The target was a bacterial phosphoesterase, and the binder designed against it was a nanobody (VHH). The site lay mostly on the enzyme's loops, with a few helical residues, and presented a mix of aromatic rings, histidines and arginines.

Target sequence: MRLGLISDIHCNLGALEIALDQMSGRVDEILCAGDAIFQFRFSNEVVAKLREVGARMVLGNHEDIVLSRHGERVRAHPQTDPELLRWLAQQPRRIDTVIEGKRLTMFHATPEEPRCDYVYAGSARMQEFGELGADYVIYGHTHQELVQRVNGTLVVNPGSTGQPRNPGNGFRVSYAILDTQSGEVSVERFDDPTRPRQAVGGSR

Starting nanobody: QLQLVESGGGLVQAGGSLRLSCTASGSTDEMGWFRQGPGKEREFVAVIDVISGWTYYVDSVKGRFTISRDNAKNTLYLQMNSLKSEDTAVYYCAANSESDLVRLYWGKGTRVTVSS

Predicted complex (target, then binder):
Amino acid sequence: MRLGLISDIHCNLGALEIALDQMSGRVDEILCAGDAIFQFRFSNEVVAKLREVGARMVLGNHEDIVLSRHGERVRAHPQTDPELLRWLAQQPRRIDTVIEGKRLTMFHATPEEPRCDYVYAGSARMQEFGELGADYVIYGHTHQELVQRVNGTLVVNPGSTGQPRNPGNGFRVSYAILDTQSGEVSVERFDDPTRPRQAVGGSR
Amino acid sequence: QLQLVESGGGLVQAGGSLRLSCTASGSTDEMGWFRQGPGKEREFVAVIDVISGWTYYVDSVKGRFTISRDNAKNTLYLQMNSLKSEDTAVYYCAANSESDLVRLYWGKGTRVTVSS
């Protein structure tokens, strides 16, 4: 099975739509590792798109804020679509599933909630990901792509499909495709259509 | 315990410009501006990602407002050009703390009045 992996969209419909278009015909399912919205504003357009394409998602820390007592202003805003808010509120914080005999676990930041630690390749907590008994671990939160094997587990972060934080790829938005049979992962990067890219130091 | 202090509000004629500032007492990942007009709910205006400089604006201010940040001064700015009477509001700075990514912190606001 080919899985399209997206994360940390942060209300960026334009980038999301390009990623989905590029994945069209190349993936069987779409998984979103959370932070589809900003904590500052409920993105009807991104939530509607994820529902439309049948994406399976987990809640990130921005969704947690919006759904908590701290998010009342965002939830009560007249422009917030109540049906889309309800759909988002039904999403889990963690997915554990088996795909063709392979165990897959997905969460936003860390396997134990509600902690929001950033887990990078060299982070001590990366070992927790390898101890889950999964073949694949999918996560987000760092806005940086990662493909790394930890104690026999393939750990994949697709990076940010809407708000990139990786200077190593020139702050480009990204998604990933995982083939669950082979364990092959491709990470695809493109320029964010919602923001002009200026070549730093290489503008000539 | 992140503290946010806004400044730069005032009275300005339509078509004029104003620059708001917000100083944060600690490290943040994202900072933004909200506003509340007379008799209206508080609404989102703009946000910047502190790490990448990525910005997002509500449609009504695109091309007129610019959000920016001075990392050395830990200060967020909102440059407001071509002001309209509908921009009259109390403007609030908002941010998360790097130590508490599940909570949004708010300033007390700064008043902007755009006269016709």
């Amino acid at each position: 099975m080919r899985l399209g992996l997206i994360s940390d969209i942060h209300c960026n419909l334009g980038a999301l739509e390009i990623a989905l278009d590029q994945m069209s015909g190349r993936v069987d399912e779409i998984l979103c590792a959370g932070d589809a919205i900003f904590q500052f504003r409920f993105s009807n357009e991104v939530v509607a798109k994820l529902r439309e394409v049948g994406a399976r998602m987990v809640l990130g820390n921005h969704e947690d804020i919006v759904l908590s007592r701290h998010g009342e202003r965002v939830r009560a805003h007249p422009q917030t679509d109540p049906e889309l808010l309800r759909w988002l509120a039904q999403q889990p914080r963690r997915i554990d599933t088996v795909i063709e005999g392979k165990r897959l676990t997905m969460f936003h930041a860390t396997p134990e909630e509600p902690r929001c630690d950033y887990v990078y390749a060299g982070s001590a907590r990366m070992q927790e990901f390898g101890e889950l008994g999964a073949d694949y671990v999918i996560y987000g939160h760092t806005h940086q792509e990662l493909v790394q094997r930890v104690n026999g587990t393939l750990v994949v972060n697709p990076g940010s499909t809407g708000q990139p934080r990786n200077p190593g790829n020139g702050f480009r938005v990204s998604y990933a495709i995982l083939d669950t049979q082979s364990g092959e992962v491709s990470v695809e990067r493109f320029d964010d259509p919602t923001r002009p890219r200026q070549a730093v130091g290489g503008s000539r | 315990q992140l503290q946010l202090v806004e400044s730069g509000g005032g009275l300005v004629q339509a078509g004029g410009s104003l620059r708001l500032s917000c100083t944060a007492s600690g490290s943040t990942d994202e900072m933004g501006w909200f506003r509340q007009g007379p008799g209206k709910e508080r609404e989102f205006v703009a946000v910047i990602d502190v790490i990448s400089g990525w910005t997002y604006y509500v449609d009504s201010v695109k091309g007129r407002f610019t959000i920016s940040r001075d990392n050395a001064k830990n200060t967020l700015y909102l440059q407001m050009n071509s002001l309209k009477s509908e921009d009259t509001a109390v403007y609030y700075c908002a941010a998360n703390s790097e130590s508490d990514l599940v909570r949004l912190y708010w300033g007390k606001g700064t008043r902007v009045t755009v006269s016709s």

The structures and binding effects described here came from a predictive model, so they are plausible guesses rather than measurements. Residues are numbered sequentially along each chain, not by an antibody scheme. Every mutation was made in the nanobody, and each variant was compared with the template, meaning the best design up to that point.

In the starting model, the nanobody's Phe34, Phe44, Val47 and Leu104 gathered around target Phe40. Its Asp49, Ile51, Ser52 and Trp54 lay along the target stretch from Gly162 to Arg165, while its Asp29 and Leu101 met target Tyr118.

## Variant 1: Asp49Gln

Asp49Gln was expected to hurt binding. In the template, Asp49 formed a salt bridge with target Arg165 and rested against target Gln163. Glutamine can make hydrogen bonds, but it is longer and uncharged, so losing the charge pair was a likely cause. The variant could not be placed reliably on the target, and the starting design remained the template.

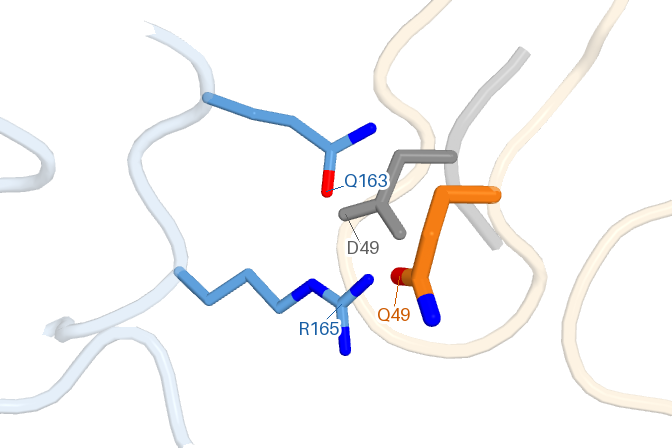
Asp49Gln beside target Gln163 and Arg165, with the old side chain in gray, the new one in orange and target residues in blue. The close-ups each come from a single predicted structure, whose polar contacts are dashed; the text follows the consensus of the predictions, so the two can differ.

## Variant 2: Asp29Phe + Ser52Ile

Together, Asp29Phe + Ser52Ile were expected to hurt badly. Asp29 had hydrogen-bonded to target Tyr118, while Ser52 had bonded to the backbone of target Pro164 and touched target Phe171. Both replacements were bulkier and lacked the polar groups for those bonds. No trustworthy complex emerged, and the blame could not be divided between them.

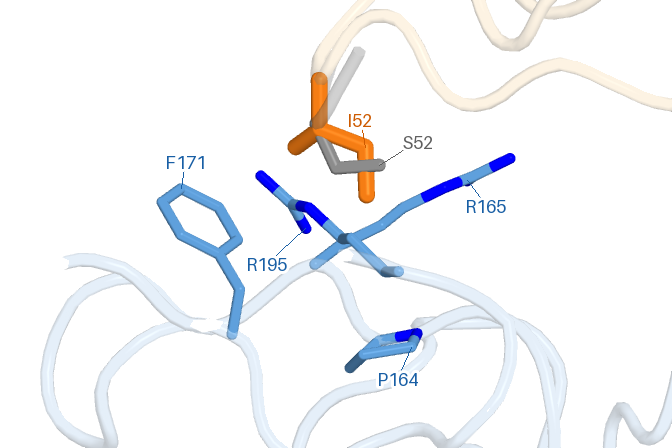
Ser52Ile with target Pro164, Arg165, Phe171 and Arg195.

## Variant 3: Asp49Met

The expected effect of Asp49Met was to hurt binding. Methionine is flexible and can lie along the hydrocarbon part of an arginine, but it cannot replace the salt bridge to target Arg165. Its own contacts were uncertain, though the result again suggested that a short, acidic side chain suited this spot.

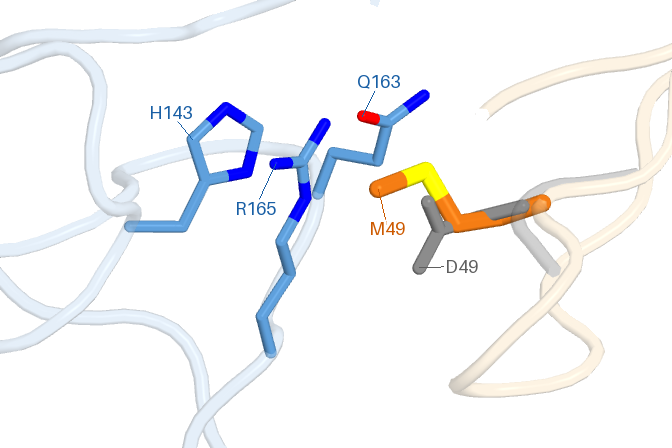
Asp49Met with target His143, Gln163 and Arg165.

## Variant 4: Ile51Leu + Leu101Phe

Ile51Leu + Leu101Phe was expected to hurt. Ile51 had leaned on target Arg165, and Leu101 had sat against target Cys116 and Tyr118 while its backbone bonded to target Asn61. Both mutations preserved hydrophobic character, so a change of shape may have spoiled the fit at either position. The model gave no dependable arrangement in which to check this.

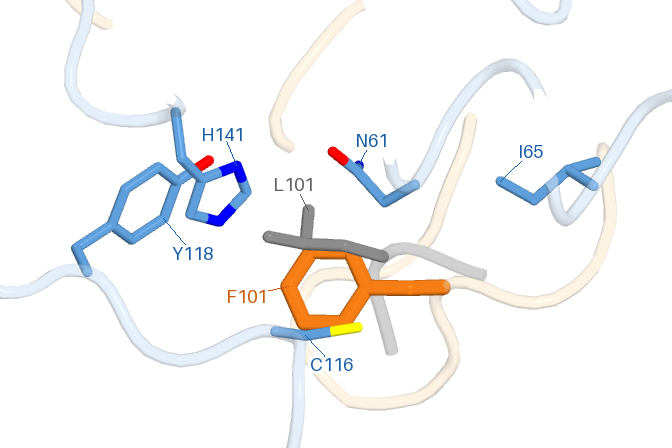
Leu101Phe among target Asn61, Ile65, Cys116, Tyr118 and His141.

## Variant 5: Asp49Tyr + Ser52Leu

The pair Asp49Tyr + Ser52Leu was expected to hurt binding. It removed both the charge that met target Arg165 and the hydroxyl beside target Pro164, putting larger groups along the same loop. The binding geometry was left unresolved. The outcome agreed with the earlier losses at nanobody position 49, although Leu52 may have contributed.

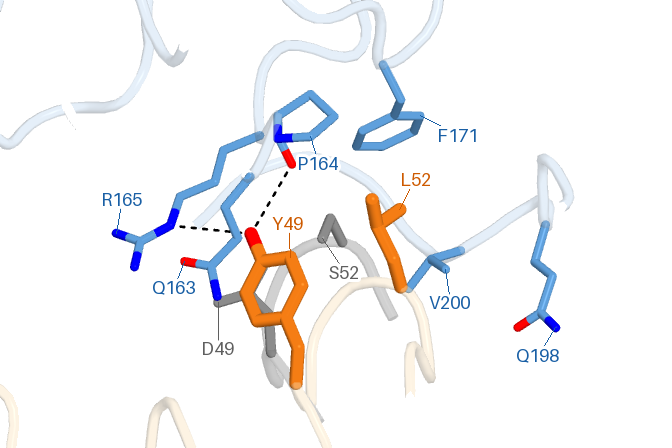
Asp49Tyr + Ser52Leu near target Gln163, Pro164, Arg165 and Phe171.

## Variant 6: Ala95His

Ala95His was expected to hurt. Ala95 had only grazed target Phe40, so there was little direct contact to lose. A histidine ring might have crowded the residues around that phenylalanine or disturbed the nanobody itself, but without a reliable complex the cause stayed open.

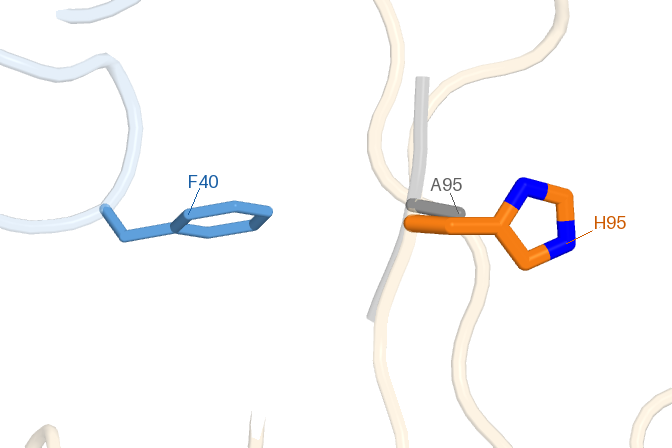
Ala95His next to target Phe40.

## Variant 7: Asp29Ser + Arg103Ser

With Asp29Ser + Arg103Ser, binding was expected to stay about the same. Ser29 gave up the hydrogen bond to target Tyr118 and only brushed that residue and target Arg165. Ser103 settled against target His70, whereas Arg103 had made only glancing contact with target Ile65 and His70. Either both changes mattered little or a loss offset a gain. The starting design was still the template.

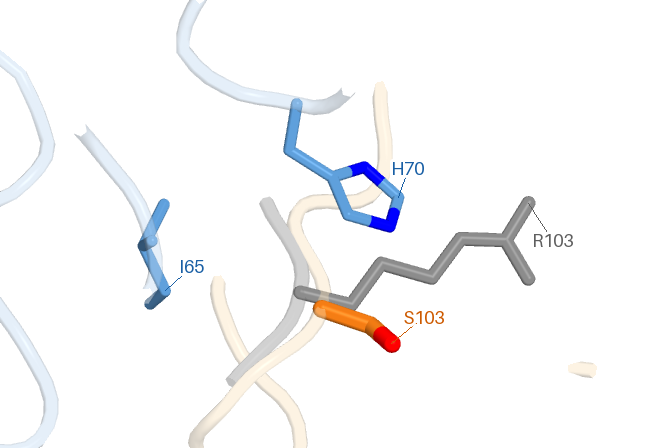
Arg103Ser with target Ile65 and His70.

## Variant 8: Glu30Tyr + Arg103Asn

Glu30Tyr + Arg103Asn was expected to help greatly, and this variant became the template. Glu30 had touched target Phe38 and hydrogen-bonded to target His62 and Gln163. Tyr30 packed against all three and made hydrogen bonds to target Gln163 and Arg165. Tyrosine offers a broad ring with a polar tip, which plausibly suited this partly aromatic, partly polar surface.

Asn103 lay against target His70 and hydrogen-bonded to it. Elsewhere, nanobody Leu104 gained contact with target His70, while nanobody Asp49 and Ala94 lost their packing on target Gln163 and Phe40, respectively. This variant alone could not show which mutation supplied the gain.

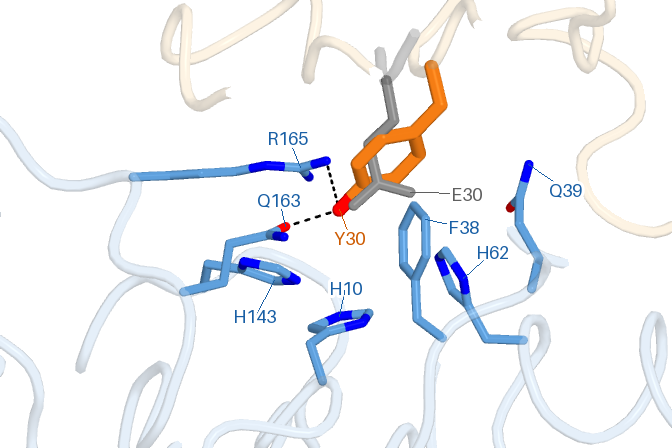
Glu30Tyr among target residues including Phe38, His62, Gln163 and Arg165.

## Variant 9: Asn103Gly

On the new template, Asn103Gly was expected to hurt severely. Glycine lost the hydrogen bond to target His70 and scarcely reached that residue, and a hydrogen bond gained between nanobody Tyr56 and target Arg41 did not compensate. Having no side chain, glycine removes packing and also frees the backbone, so a loosened loop may have been part of the cost.

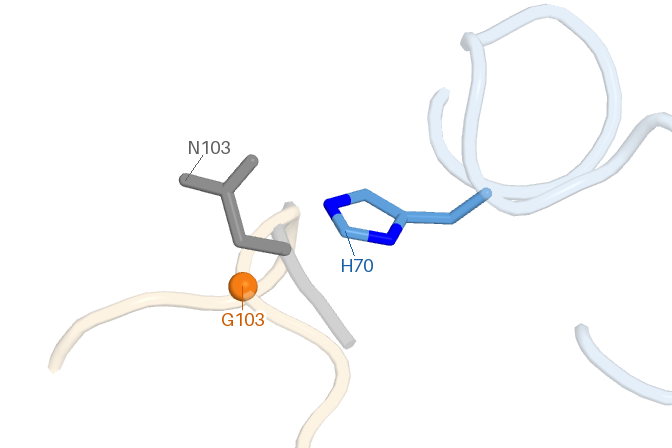
Asn103Gly beside target His70.

## Variant 10: Leu104Asp

Leu104Asp was expected to hurt a great deal. Leu104 had covered a patch formed by target Phe40, Ile65 and His70. Burying aspartate there would strip water from a charged group with no clear partner for it. That was a reasonable explanation, although the model could not settle on a placement for the variant.

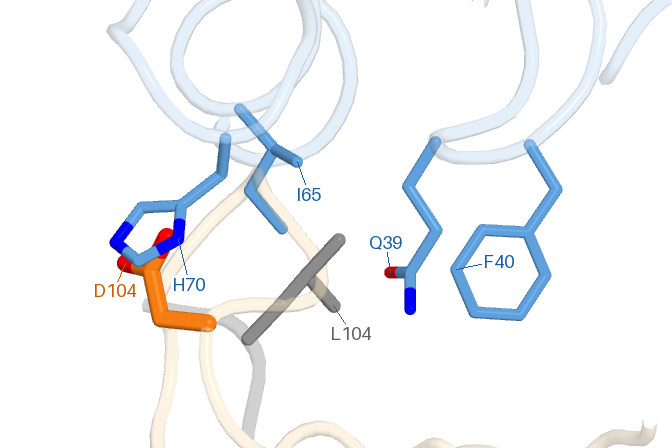
Leu104Asp, laid onto the template's pose, with target Gln39, Phe40, Ile65 and His70.

## Variant 11: Trp54His

The mutation Trp54His was expected to hurt substantially. Trp54 had rested on target Gln163 and Arg195, whose flat amide and guanidinium groups are good partners for a large aromatic face. Histidine offers much less surface, which probably mattered, but its contacts could not be assigned with confidence.

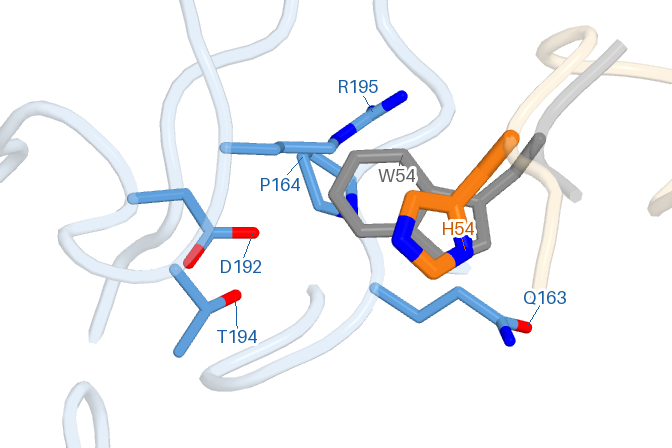
Trp54His with target Gln163, Pro164, Asp192, Thr194 and Arg195.

## Variant 12: Leu104Ile

Leu104Ile was expected to help, and it was carried forward in the template. Ile104 touched the same target residues as leucine had: Phe40, Ile65 and His70. The contacts therefore did not explain the gain. Isoleucine branches closer to the backbone, and it may have fitted the patch more snugly or steadied the local conformation.

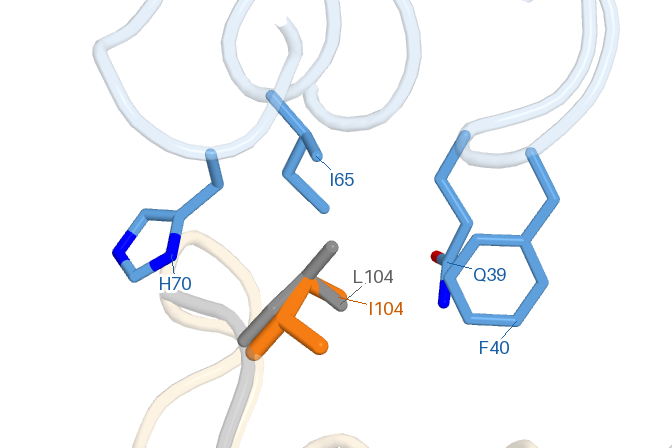
Leu104Ile with target Gln39, Phe40, Ile65 and His70.

## Variant 13: Asn103Ser

Asn103Ser was expected to make little difference, and the template kept asparagine. Serine stayed against target His70 but made no hydrogen bond to it. That bond thus appeared dispensable, and the penalty for glycine more likely came from lost packing or added flexibility.

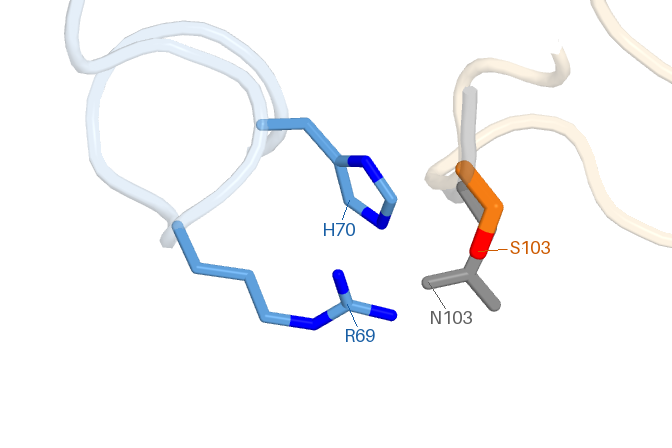
Asn103Ser beside target Arg69 and His70.

## Variant 14: Trp54Glu

Trp54Glu was expected to hurt sharply. Glu54 formed a salt bridge with target Arg195, but the ring's packing on target Gln163 and Arg195 disappeared, as did a backbone hydrogen bond from nanobody Thr55 to that arginine. Taken with the histidine result, this suggested that the position needed a broad aromatic surface, for which a complementary charge was a poor substitute.

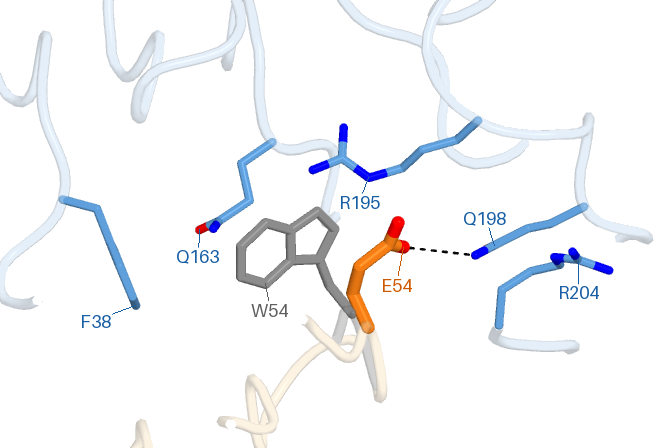
Trp54Glu with target Phe38, Gln163, Arg195, Gln198 and Arg204.

## Variant 15: Val102Asp

The expectation for Val102Asp was that it would hurt badly. Val102 had made only light contact with target Asn61, Ile65, His70 and Cys116. Aspartate brought a negative charge close to target Asp64. Repulsion, along with the cost of partly burying a charge, could explain why so lightly engaged a position mattered so much.

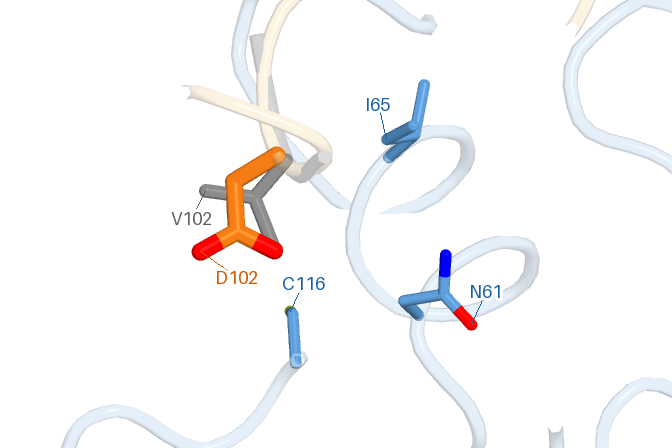
Val102Asp near target Asn61, Ile65 and Cys116.

## Variant 16: Val102Asn + Asn103His

In combination, Val102Asn + Asn103His were expected to hurt greatly. Asn102 kept valine's faint contacts, His103 lay on target His70 without a hydrogen bond, and nanobody Ser52 gained contact with target Phe171. These modest shifts did not account for so large a loss. A preference for a nonpolar residue at position 102 would fit both mutations tried there, but His103 could not be ruled out.

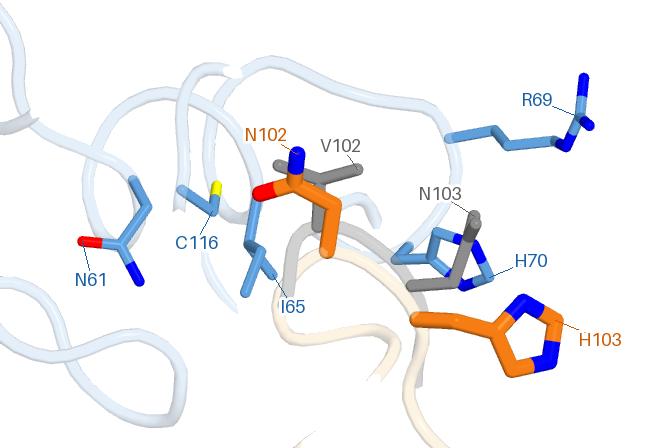
Val102Asn + Asn103His with target Asn61, Ile65, Arg69, His70 and Cys116.

## Variant 17: Asn103Arg

Asn103Arg, which restored the starting residue, was expected neither to help nor to hurt appreciably, and the template stood. Arg103 lost the hydrogen bond and approached the like charge of target Arg69, yet it still packed against target His70. Because this reversal changed so little, Glu30Tyr probably supplied most of the gain in variant 8, with the caveat that Ile104 was now present.

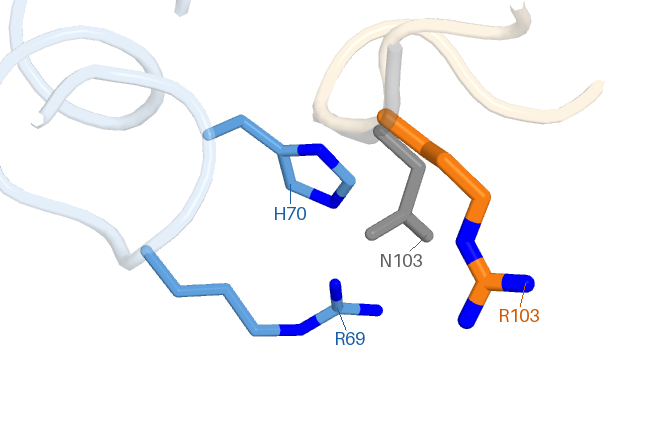
Asn103Arg beside target Arg69 and His70.

## Variant 18: Ile51Glu + Ile104Asn

Ile51Glu + Ile104Asn was expected to hurt severely. In the template, Ile51 lay against target Tyr118 and Arg165, and Ile104 covered target Phe40, Ile65 and His70. Glutamate might in principle have paired with the arginine, but no credible complex was obtained. Making position 104 polar echoed the damage from Leu104Asp, though either mutation could have been responsible.

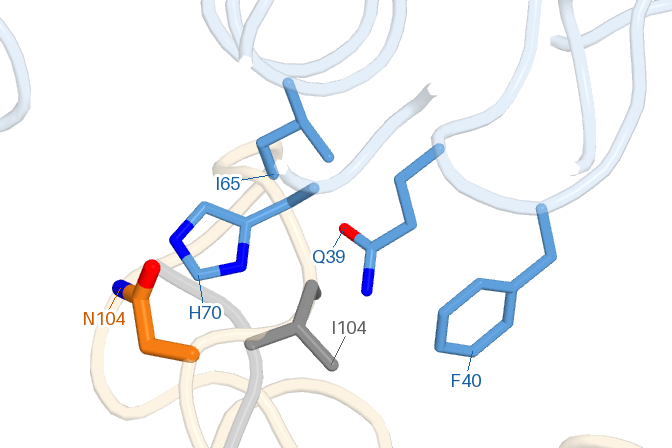
Ile104Asn, laid onto the template's pose, with target Gln39, Phe40, Ile65 and His70.

## The resulting design

The best design was variant 12, carrying Glu30Tyr + Arg103Asn + Leu104Ile. It was predicted to bind far better than the starting nanobody, and its interface was modelled with confidence.

Final nanobody: QLQLVESGGGLVQAGGSLRLSCTASGSTDYMGWFRQGPGKEREFVAVIDVISGWTYYVDSVKGRFTISRDNAKNTLYLQMNSLKSEDTAVYYCAANSESDLVNIYWGKGTRVTVSS

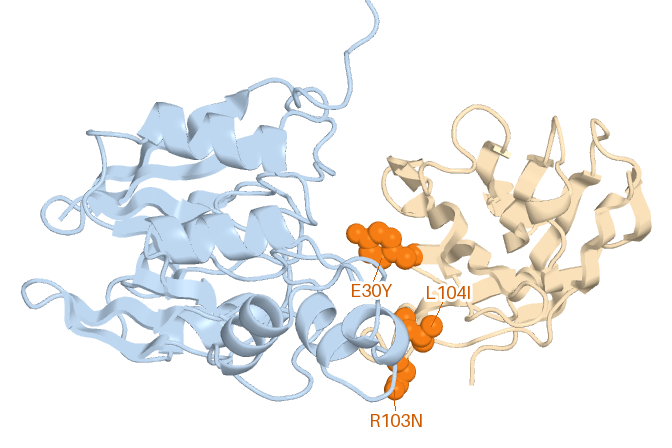
The whole final complex, with the target in pale blue, the nanobody in pale orange and the side chains that differ from the start as orange spheres.

The predictions favored large aromatics at two nanobody positions: tyrosine at 30, reaching target Phe38, His62, Gln163 and Arg165, and tryptophan at 54, against target Gln163 and Arg195. They also favored aspartate at 49 to pair with target Arg165. At 104 they preferred a branched hydrophobic residue, isoleucine over leucine, on target Phe40, Ile65 and His70. Nanobody Phe34, Phe44 and Val47 completed the cluster around target Phe40 but were never varied.

Nanobody position 103 accepted asparagine, serine or arginine against target His70, and position 102 did best with its valine. The case for keeping the nanobody's Ile51, Ser52 and Leu101 was less direct, since each changed only alongside another mutation. The predictions argued against removing the charge at 49, shrinking the ring at 54 even in exchange for a salt bridge, and placing histidine at 95 or glycine at 103. They also disfavored acidic residues at 102 and 104, and possibly neutral polar ones there as well.